The target was the lactose/cellobiose-specific IIB subunit of a PTS system from Erysipelotrichales, or possibly one domain of it.

Target sequence: MNILLVCGMGASTSIVVNAMKEHLTEEEQDWVIEARSSQDVKEIAGKYDLVLLAPQVRYQKEMVEEYCTPLGVRVMVLDSFAYGTCNGESIMKMVRGELHHG

Starting nanobody, numbered sequentially along the chain: EVQLQESGGGLVQAGGSLRLSCAASGSDFDYFSTGWYRQAPGKQREVVAVILDDGFKLYVDSVKGRFTISRDNAKNTVYLQMNSLKPEDTAVYYCNVRLAGRGAREEWGKGTLVTVSS

Co-folded model of the target and the binder:
């Protein structure tokens, strides 16, 4: 699985990506989790299975969906407190739920 | 190393206000988030409010409109202004910092007791 986290600030989001990676199962170790700014999404969305929006960029959800939906890429807004408390376990539970939802 | 000291707790009547302070000391730090958590007797610690490094603020629904988190960078201090206090706000309030950067670290204060009498 290739997962993209879309955020407003680059450096601070690496802590969230690392928290998510800490909760990958042995079977998920080949998953790719990356963080990029919303400016990049148009060029790169097709490389991913799921795009996660940080709460600070929730207002851009419709724009991101315009790029992602034609490519079959799902978009999900992260729970604000899971993101803000860096709760990798809660985030990954929601990610797995989204990927199985359909 | 970052050390956190809470202050401003105490006993207050319902409807009253308190302002909690969390002073950070030690070396300068680059933080991901600073937050306030609380633990009522017999309950698990819960998040109350978080301020992210870009100033984005998060509040649990039960305190929205009553509590305000803020940060004074010059003093390395985070505040929680608590208005319209209710007996259910009674808890020990803990300051938390999550640091951005290498060796991802979380630091907690020792807590300050807030008691809201009816």
């Amino acid at each position: 699985m290739n997962i993209l986290l879309v955020c407003g600030m680059g450096a601070s989001t690496s802590i969230v990506v690392n928290a998510m990676k800490e909760h990958l199962t042995e079977e998920e170790q080949d998953w790719v989790i990356e963080a990029r700014s919303s400016q990049d999404v148009k060029e790169i969305a097709g490389k991913y299975d799921l795009v996660l929006l940080a709460p600070q960029v929730r207002y851009q959800k419709e724009m991101v969906e315009e790029y992602c939906t034609p490519l079959g890429v799902r978009v999900m807004v992260l729970d604000s407190f899971a993101y803000g408390t860096c709760n990798g376990e809660s985030i990954m539970k929601m990610v797995r739920g989204e990927l199985h939802h359909g | 190393e970052v050390q956190l000291q809470e202050s401003g707790g105490g006993l207050v009547q319902a409807g009253g206000s308190l302002r909690l302070s969390c002073a950070a000391s030690g070396s300068d730090f680059d933080y991901f988030s600073t937050g306030w958590y609380r633990q009522a007797p017999g309950k698990q610690r819960e998040v109350v409010a978080v301020i992210l490094d870009d100033g984005f603020k998060l509040y649990v629904d039960s305190v929205k409109g009553r509590f305000t988190i803020s940060r004074d960078n010059a003093k390395n201090t985070v505040y929680l202004q608590m208005n319209s206090l209710k007996p259910e706000d009674t808890a020990v309030y803990y300051c938390n910092v999550r640091l951005a950067g290498r060796g991802a670290r979380e630091e907690w204060g020792k807590g300050t007791l807030v008691t809201v009498s009816s």

All structures and effects on binding described here are computational estimates, and none has been tested in an experiment.

The first step was D54E, in the binder's CDR2, where the aspartate made a hydrogen bond to target Q56. Predicted affinity was essentially unchanged, and the starting design remained the parent. The longer glutamate only grazed Q56, and binder S33 lost its hydrogen bond to the backbone of target G84, while binder F32 and R98 picked up contacts. Those gains may have offset the losses.

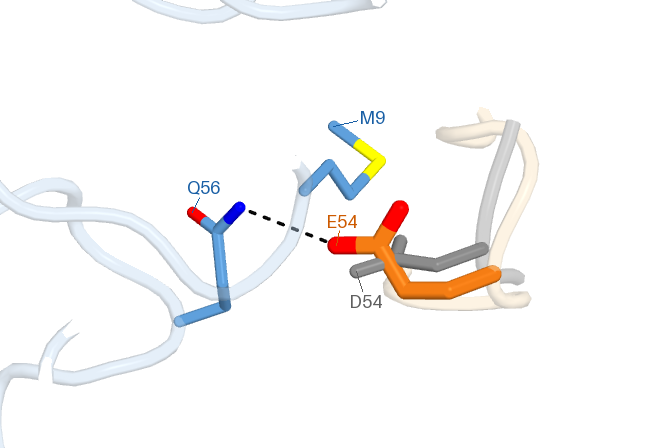
D54E beside target M9 and Q56, with the old side chain in gray, the new one in orange and target residues in blue. Throughout, dashed lines are the polar contacts of just the one model drawn; the discussion ignores those that don't recur across predictions.

Next came F32Y/L58W/R98N. F32, in CDR1, lay against target S12, I15, V16, Y83 and G84, and L58, in CDR2, against target S80 and F81. R98, in CDR3, rested on target T85 and hydrogen-bonded to its backbone. The calculation strongly disfavored the trio and gave no reliable binding pose. An added hydroxyl, a bulky indole or a shortened side chain could each have upset the fit.

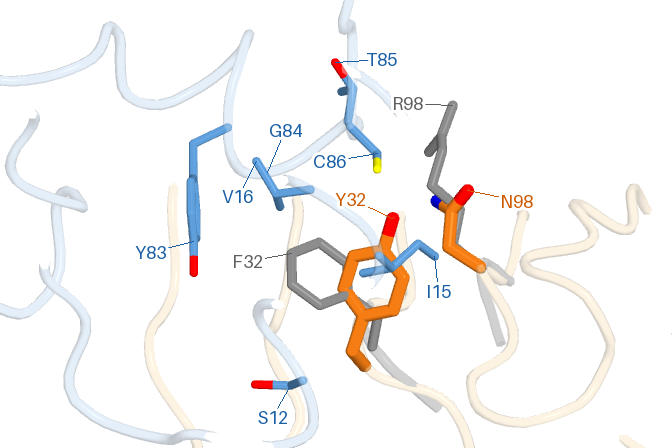
F32Y and R98N overlaid on the parent's pose, near target I15, Y83 and T85.

S33D/L58H/R98S changed two of the same positions, along with the CDR1 serine that bonded to the backbone of target G84. Predicted affinity was far lower, and the binder could not be placed with confidence. Burying an aspartate beside the target's backbone may have been costly, though histidine and serine also offered less nonpolar surface than the residues they replaced.

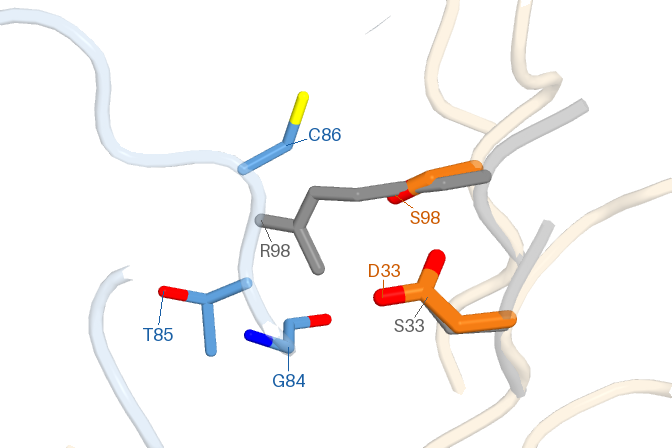
R98S and S33D overlaid on the parent's pose, near target G84, T85 and C86.

L52I rearranged a CDR2 side chain that leaned on target Q56 and Y83. The calculation had no real preference, so leucine stayed. Isoleucine kept Y83 and traded Q56 for G84, while binder A104 lost touch with target I15. A hydrophobic residue of the same size apparently filled the space about as well.

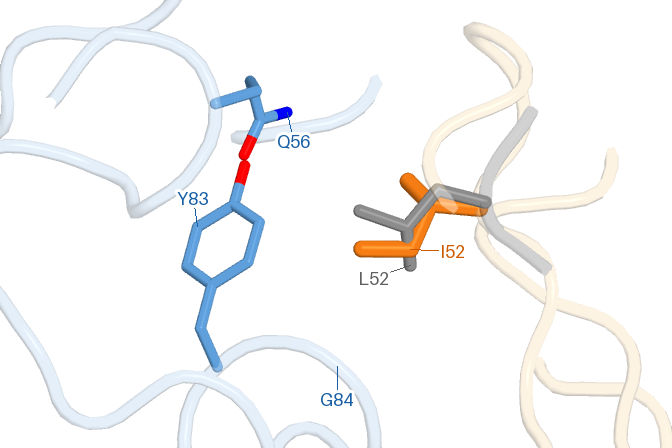
L52I with target Q56, Y83 and G84.

Next door, D53L replaced an aspartate that only brushed target S12. Predicted affinity held level, and the edit was not kept. Leucine made glancing contact with target M9 and S12, probably too little for its hydrophobic surface to matter.

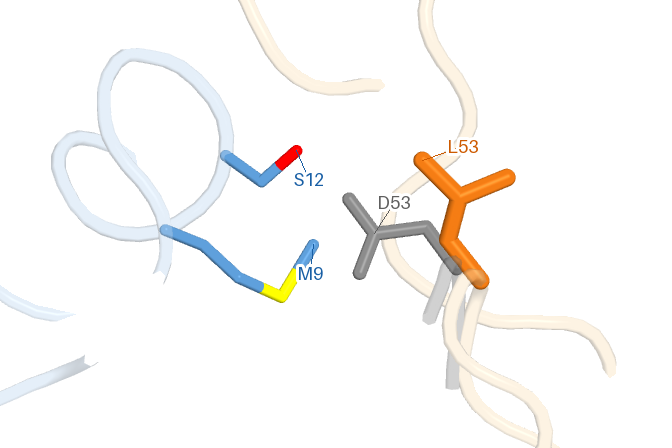
D53L with target M9 and S12.

L52T returned to the leucine facing target Q56 and Y83. This single edit was heavily disfavored by the calculation, and no dependable pose emerged. Threonine branches as isoleucine does, but it is smaller and carries a hydroxyl. Since isoleucine had been tolerated, the position likely needed nonpolar bulk against the target's tyrosine.

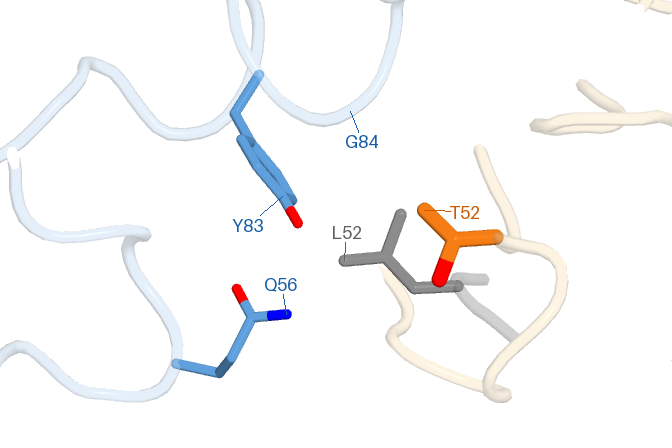
L52T with target Q56, Y83 and G84.

R98I removed the arginine that both touched target T85 and bonded to its backbone. Predicted affinity was higher, and this design became the parent. Isoleucine gave up the hydrogen bond but packed against target T85 and C86, and binder L52 gained contact with target G84. A compact hydrocarbon seemed to suit this uncharged patch better than a long, flexible, charged chain.

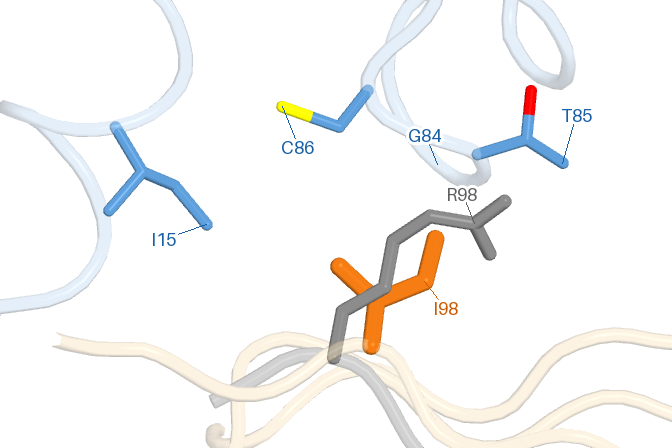
R98I with target I15, G84, T85 and C86.

The following step, L52F/F56I/L58M, reworked CDR2. L52 sat on target Q56, Y83 and G84, F56 on target P55 and Q56, and L58 on target S80 and F81. Together the edits were strongly disfavored by the calculation. The binder shifted, with F52 losing Q56, I56 moving to target G8 and Q56, and M58 to target P55 and S80. Binder V47 and V50 also let go of target F81, although binder Y37 now reached it. All the replacements were hydrophobic, which suggests that shape mattered as well as greasiness.

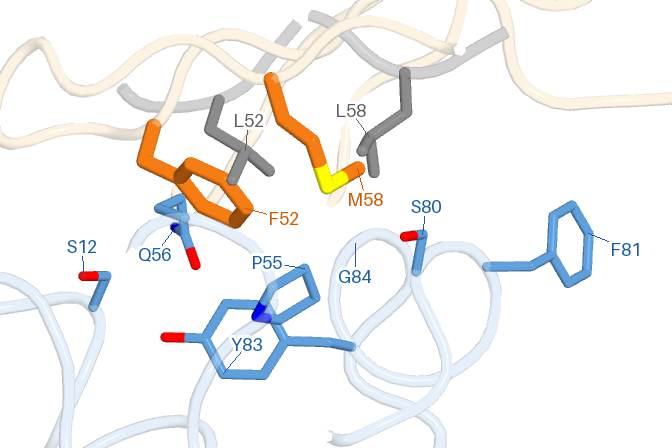
L52F and L58M with target residues including P55, Q56, F81 and Y83.

D54N swapped the aspartate bonded to target Q56 for its neutral amide. Predicted affinity fell sharply. Asparagine barely reached target M9 and Q56, and binder L52 came away from target Q56 and G84. Glutamate had lost the same hydrogen bond at no apparent cost, so that bond alone was a poor explanation. The negative charge shared by aspartate and glutamate may have been what counted.

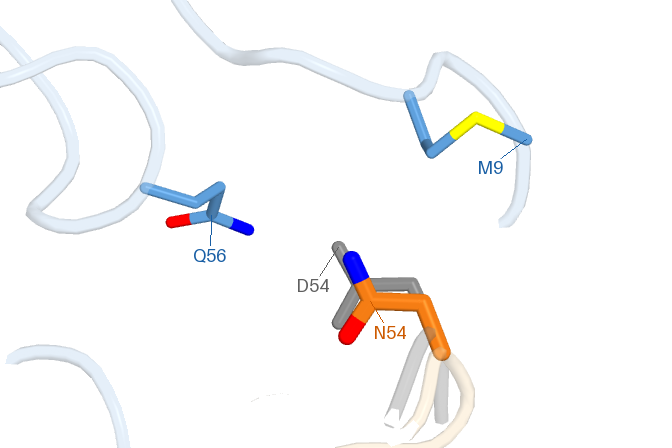
D54N with target M9 and Q56.

L58V shortened the side chain resting on target S80 and F81. It was neither favored nor disfavored by the calculation, and the parent stood. Valine still reached both residues, though a hydrogen bond between binder D53 and target S12 disappeared. A smaller aliphatic group seemed sufficient to cover this spot.

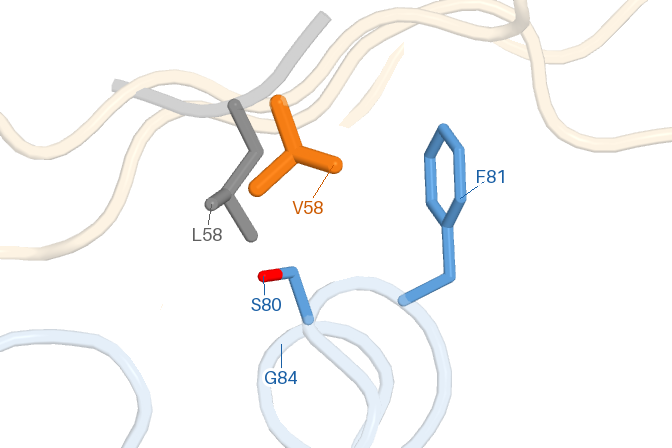
L58V with target S80, F81 and G84.

Y59F took the hydroxyl off a CDR2 tyrosine that scarcely touched target F81. With predicted affinity about the same, the tyrosine was retained. Phenylalanine was just as peripheral, so the hydroxyl had probably contributed little to the interface.

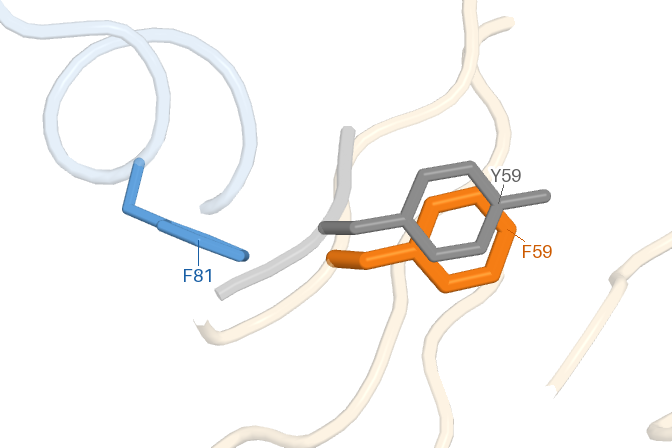
Y59F with target F81.

V50D/L52I/I98T involved three packing residues: V50, in CDR2, on target F81 and G84, L52 on target Q56, Y83 and G84, and I98 on target T85 and C86. The calculation disfavored the combination by a wide margin and found no convincing pose. L52I had been harmless alone in the starting design, so suspicion fell on the other two. One put a charge against an aromatic ring, and the other made a helpful nonpolar contact smaller and more polar.

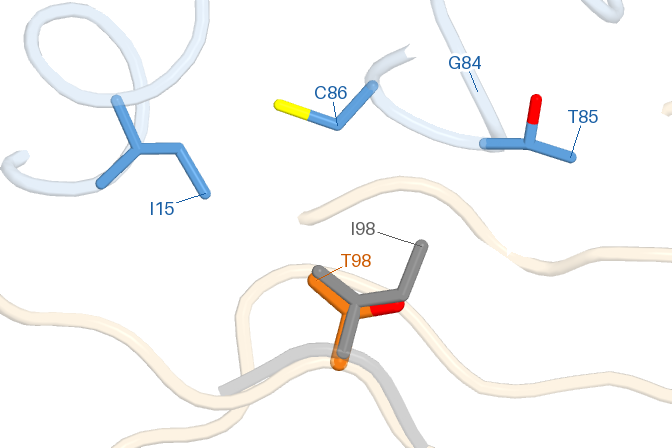
I98T overlaid on the parent's pose, near target G84, T85 and C86.

Then came F32R/L52F/F56L. F32 covered target S12, I15, V16, Y83, G84 and C86, while L52 and F56 flanked target Q56 and touched Y83 and P55, respectively. Predicted affinity was much lower, with the binder's placement uncertain. Arginine looked ill-suited to the largely nonpolar site of F32, but positions 52 and 56 had also changed in an earlier disfavored set, so the cause remained open.

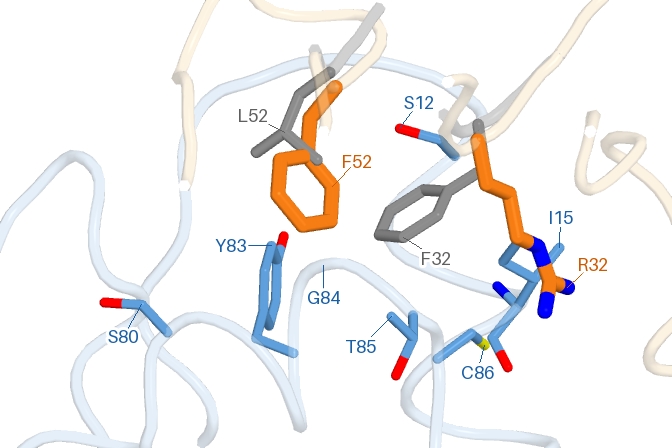
F32R and L52F overlaid on the parent's pose, near target I15, Y83 and G84.

F32I/D54W/G101D altered that same broadly packed phenylalanine, the aspartate bonded to target Q56, and a CDR3 glycine that skimmed target I15. This set was strongly disfavored by the calculation and yielded no trustworthy pose. Losing the ring at 32 or the charge at 54 might account for that, as might bringing a new charge near I15.

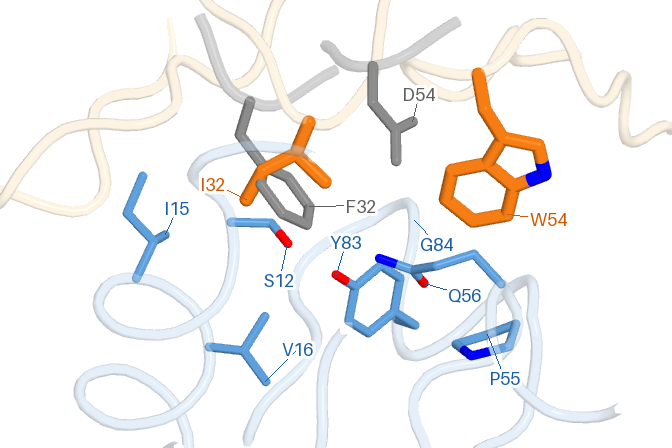
F32I and D54W overlaid on the parent's pose, near target I15, V16, Q56 and Y83.

In F29V/G101I/G103R, neither F29 in CDR1 nor G103 in CDR3 had a consistent target contact, and G101 lay just within reach of target I15. The calculation favored these edits, and all three were carried into the new parent. R103 formed a salt bridge with target E22, and the backbone of binder R102 gained a hydrogen bond to target N18. V29 stayed clear of the target, and I101 still only grazed I15. The new polar contacts were a plausible source of the gain, though replacing two glycines may also have stiffened the loop, and no edit was tried alone.

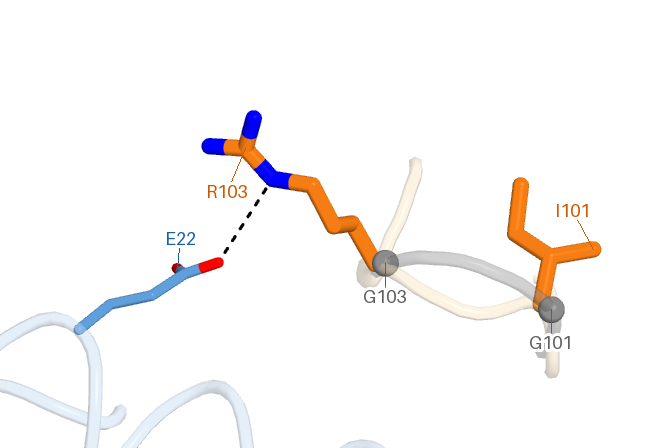
G103R and G101I, shown with target E22.

L58I changed the branching of the side chain on target S80 and F81. Predicted affinity rose, and isoleucine joined the parent. It touched the same two residues, and binder V60, in the framework, now packed on F81 too. Valine had made no difference in the previous parent, so isoleucine's combination of length and early branching may have fitted more snugly around the ring.

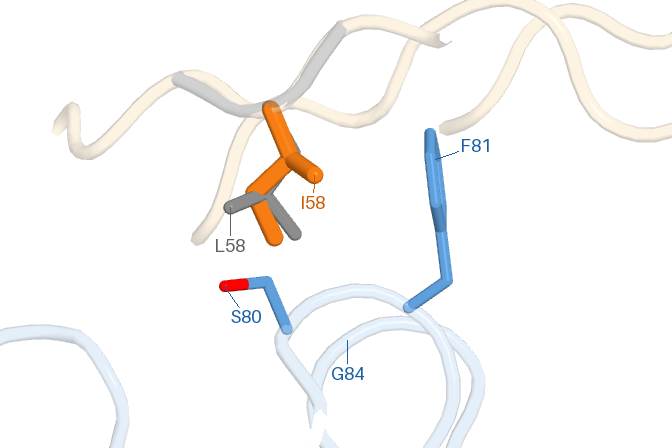
L58I with target S80, F81 and G84.

F32M/I98Q/A100I followed. F32 now lay on target I15, V16, Y83 and G84, I98 on target T85 and C86, and A100, in CDR3, at the fringe of target I15. The result was a far lower predicted affinity. M32 held no stable contact, and Q98 kept only C86. I100 found target A11, and binder D53 met target G10 and the backbone of S12. These additions apparently could not replace the lost packing, although the edits' separate effects were unknown.

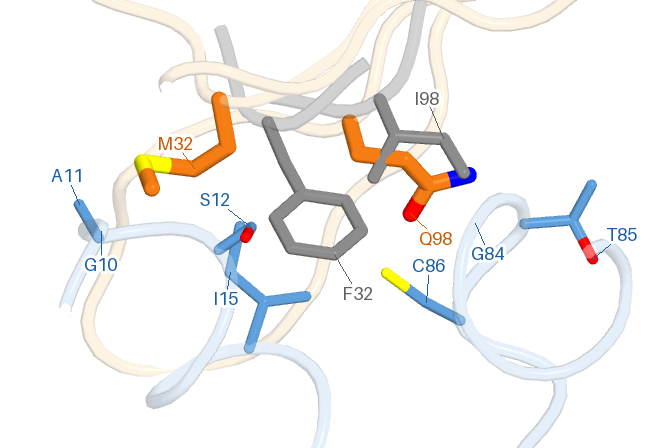
F32M and I98Q with target residues including I15, G84, T85 and C86.

L52E put an acid in place of the leucine against target Q56, Y83 and G84. The calculation disfavored it heavily and could not settle on a pose. As with threonine, the likely problem was polarity at a packing site, here with the added cost of stripping water from a charge.

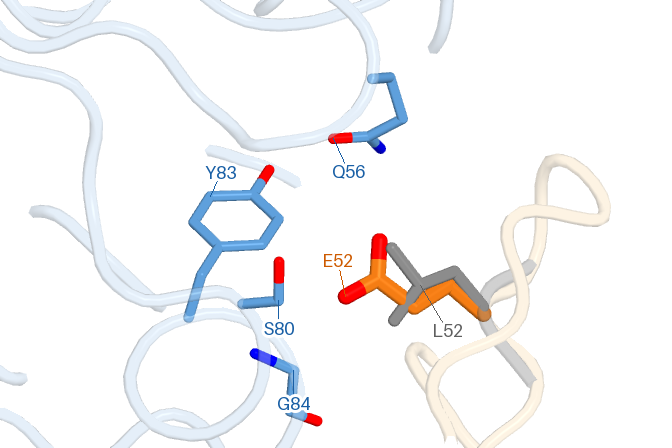
L52E overlaid on the parent's pose, near target Q56, S80, Y83 and G84.

The best design overall carried F29V/L58I/R98I/G101I/G103R. Its predicted affinity was far higher than that of the starting nanobody, and its interface was modeled with moderate confidence.

Final sequence: EVQLQESGGGLVQAGGSLRLSCAASGSDVDYFSTGWYRQAPGKQREVVAVILDDGFKIYVDSVKGRFTISRDNAKNTVYLQMNSLKPEDTAVYYCNVILAIRRAREEWGKGTLVTVSS

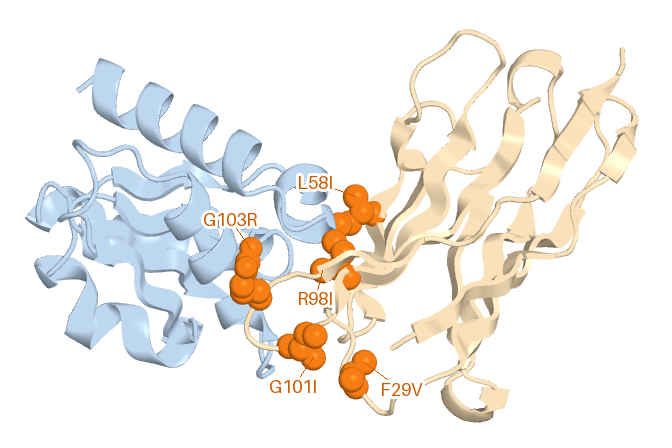
The final complex, with the target in pale blue, the binder in pale orange and side chains that differ from the start as orange spheres.

For this target, the predictions favored well-fitted nonpolar cover over the stretch from S80 to C86. On the binder, that meant leucine or isoleucine at 52 against target Y83, isoleucine at 98 against target T85 and C86, and isoleucine at 58, joining V47, V50 and V60 around target F81. Binder F32 bridged target I15 and V16 to Y83 and G84, and binder F56 covered target P55 and Q56. Both rings looked worth keeping, though they were only ever replaced alongside other edits.

Around that core, the calculation favored an acidic residue at binder position 54 near target Q56. The best design also kept binder S33 bonded to the backbone of target G84, and its CDR3 reached target N18 through the backbone and target E22 through R103. Binder positions 53 and 59 tolerated the changes tried. The clearest things to avoid were a polar or charged residue at 52 and a neutral amide at 54. Sets of edits that made positions 32, 50 or 98 polar, or reshaped several CDR2 side chains at once, were also predicted to bind much more weakly.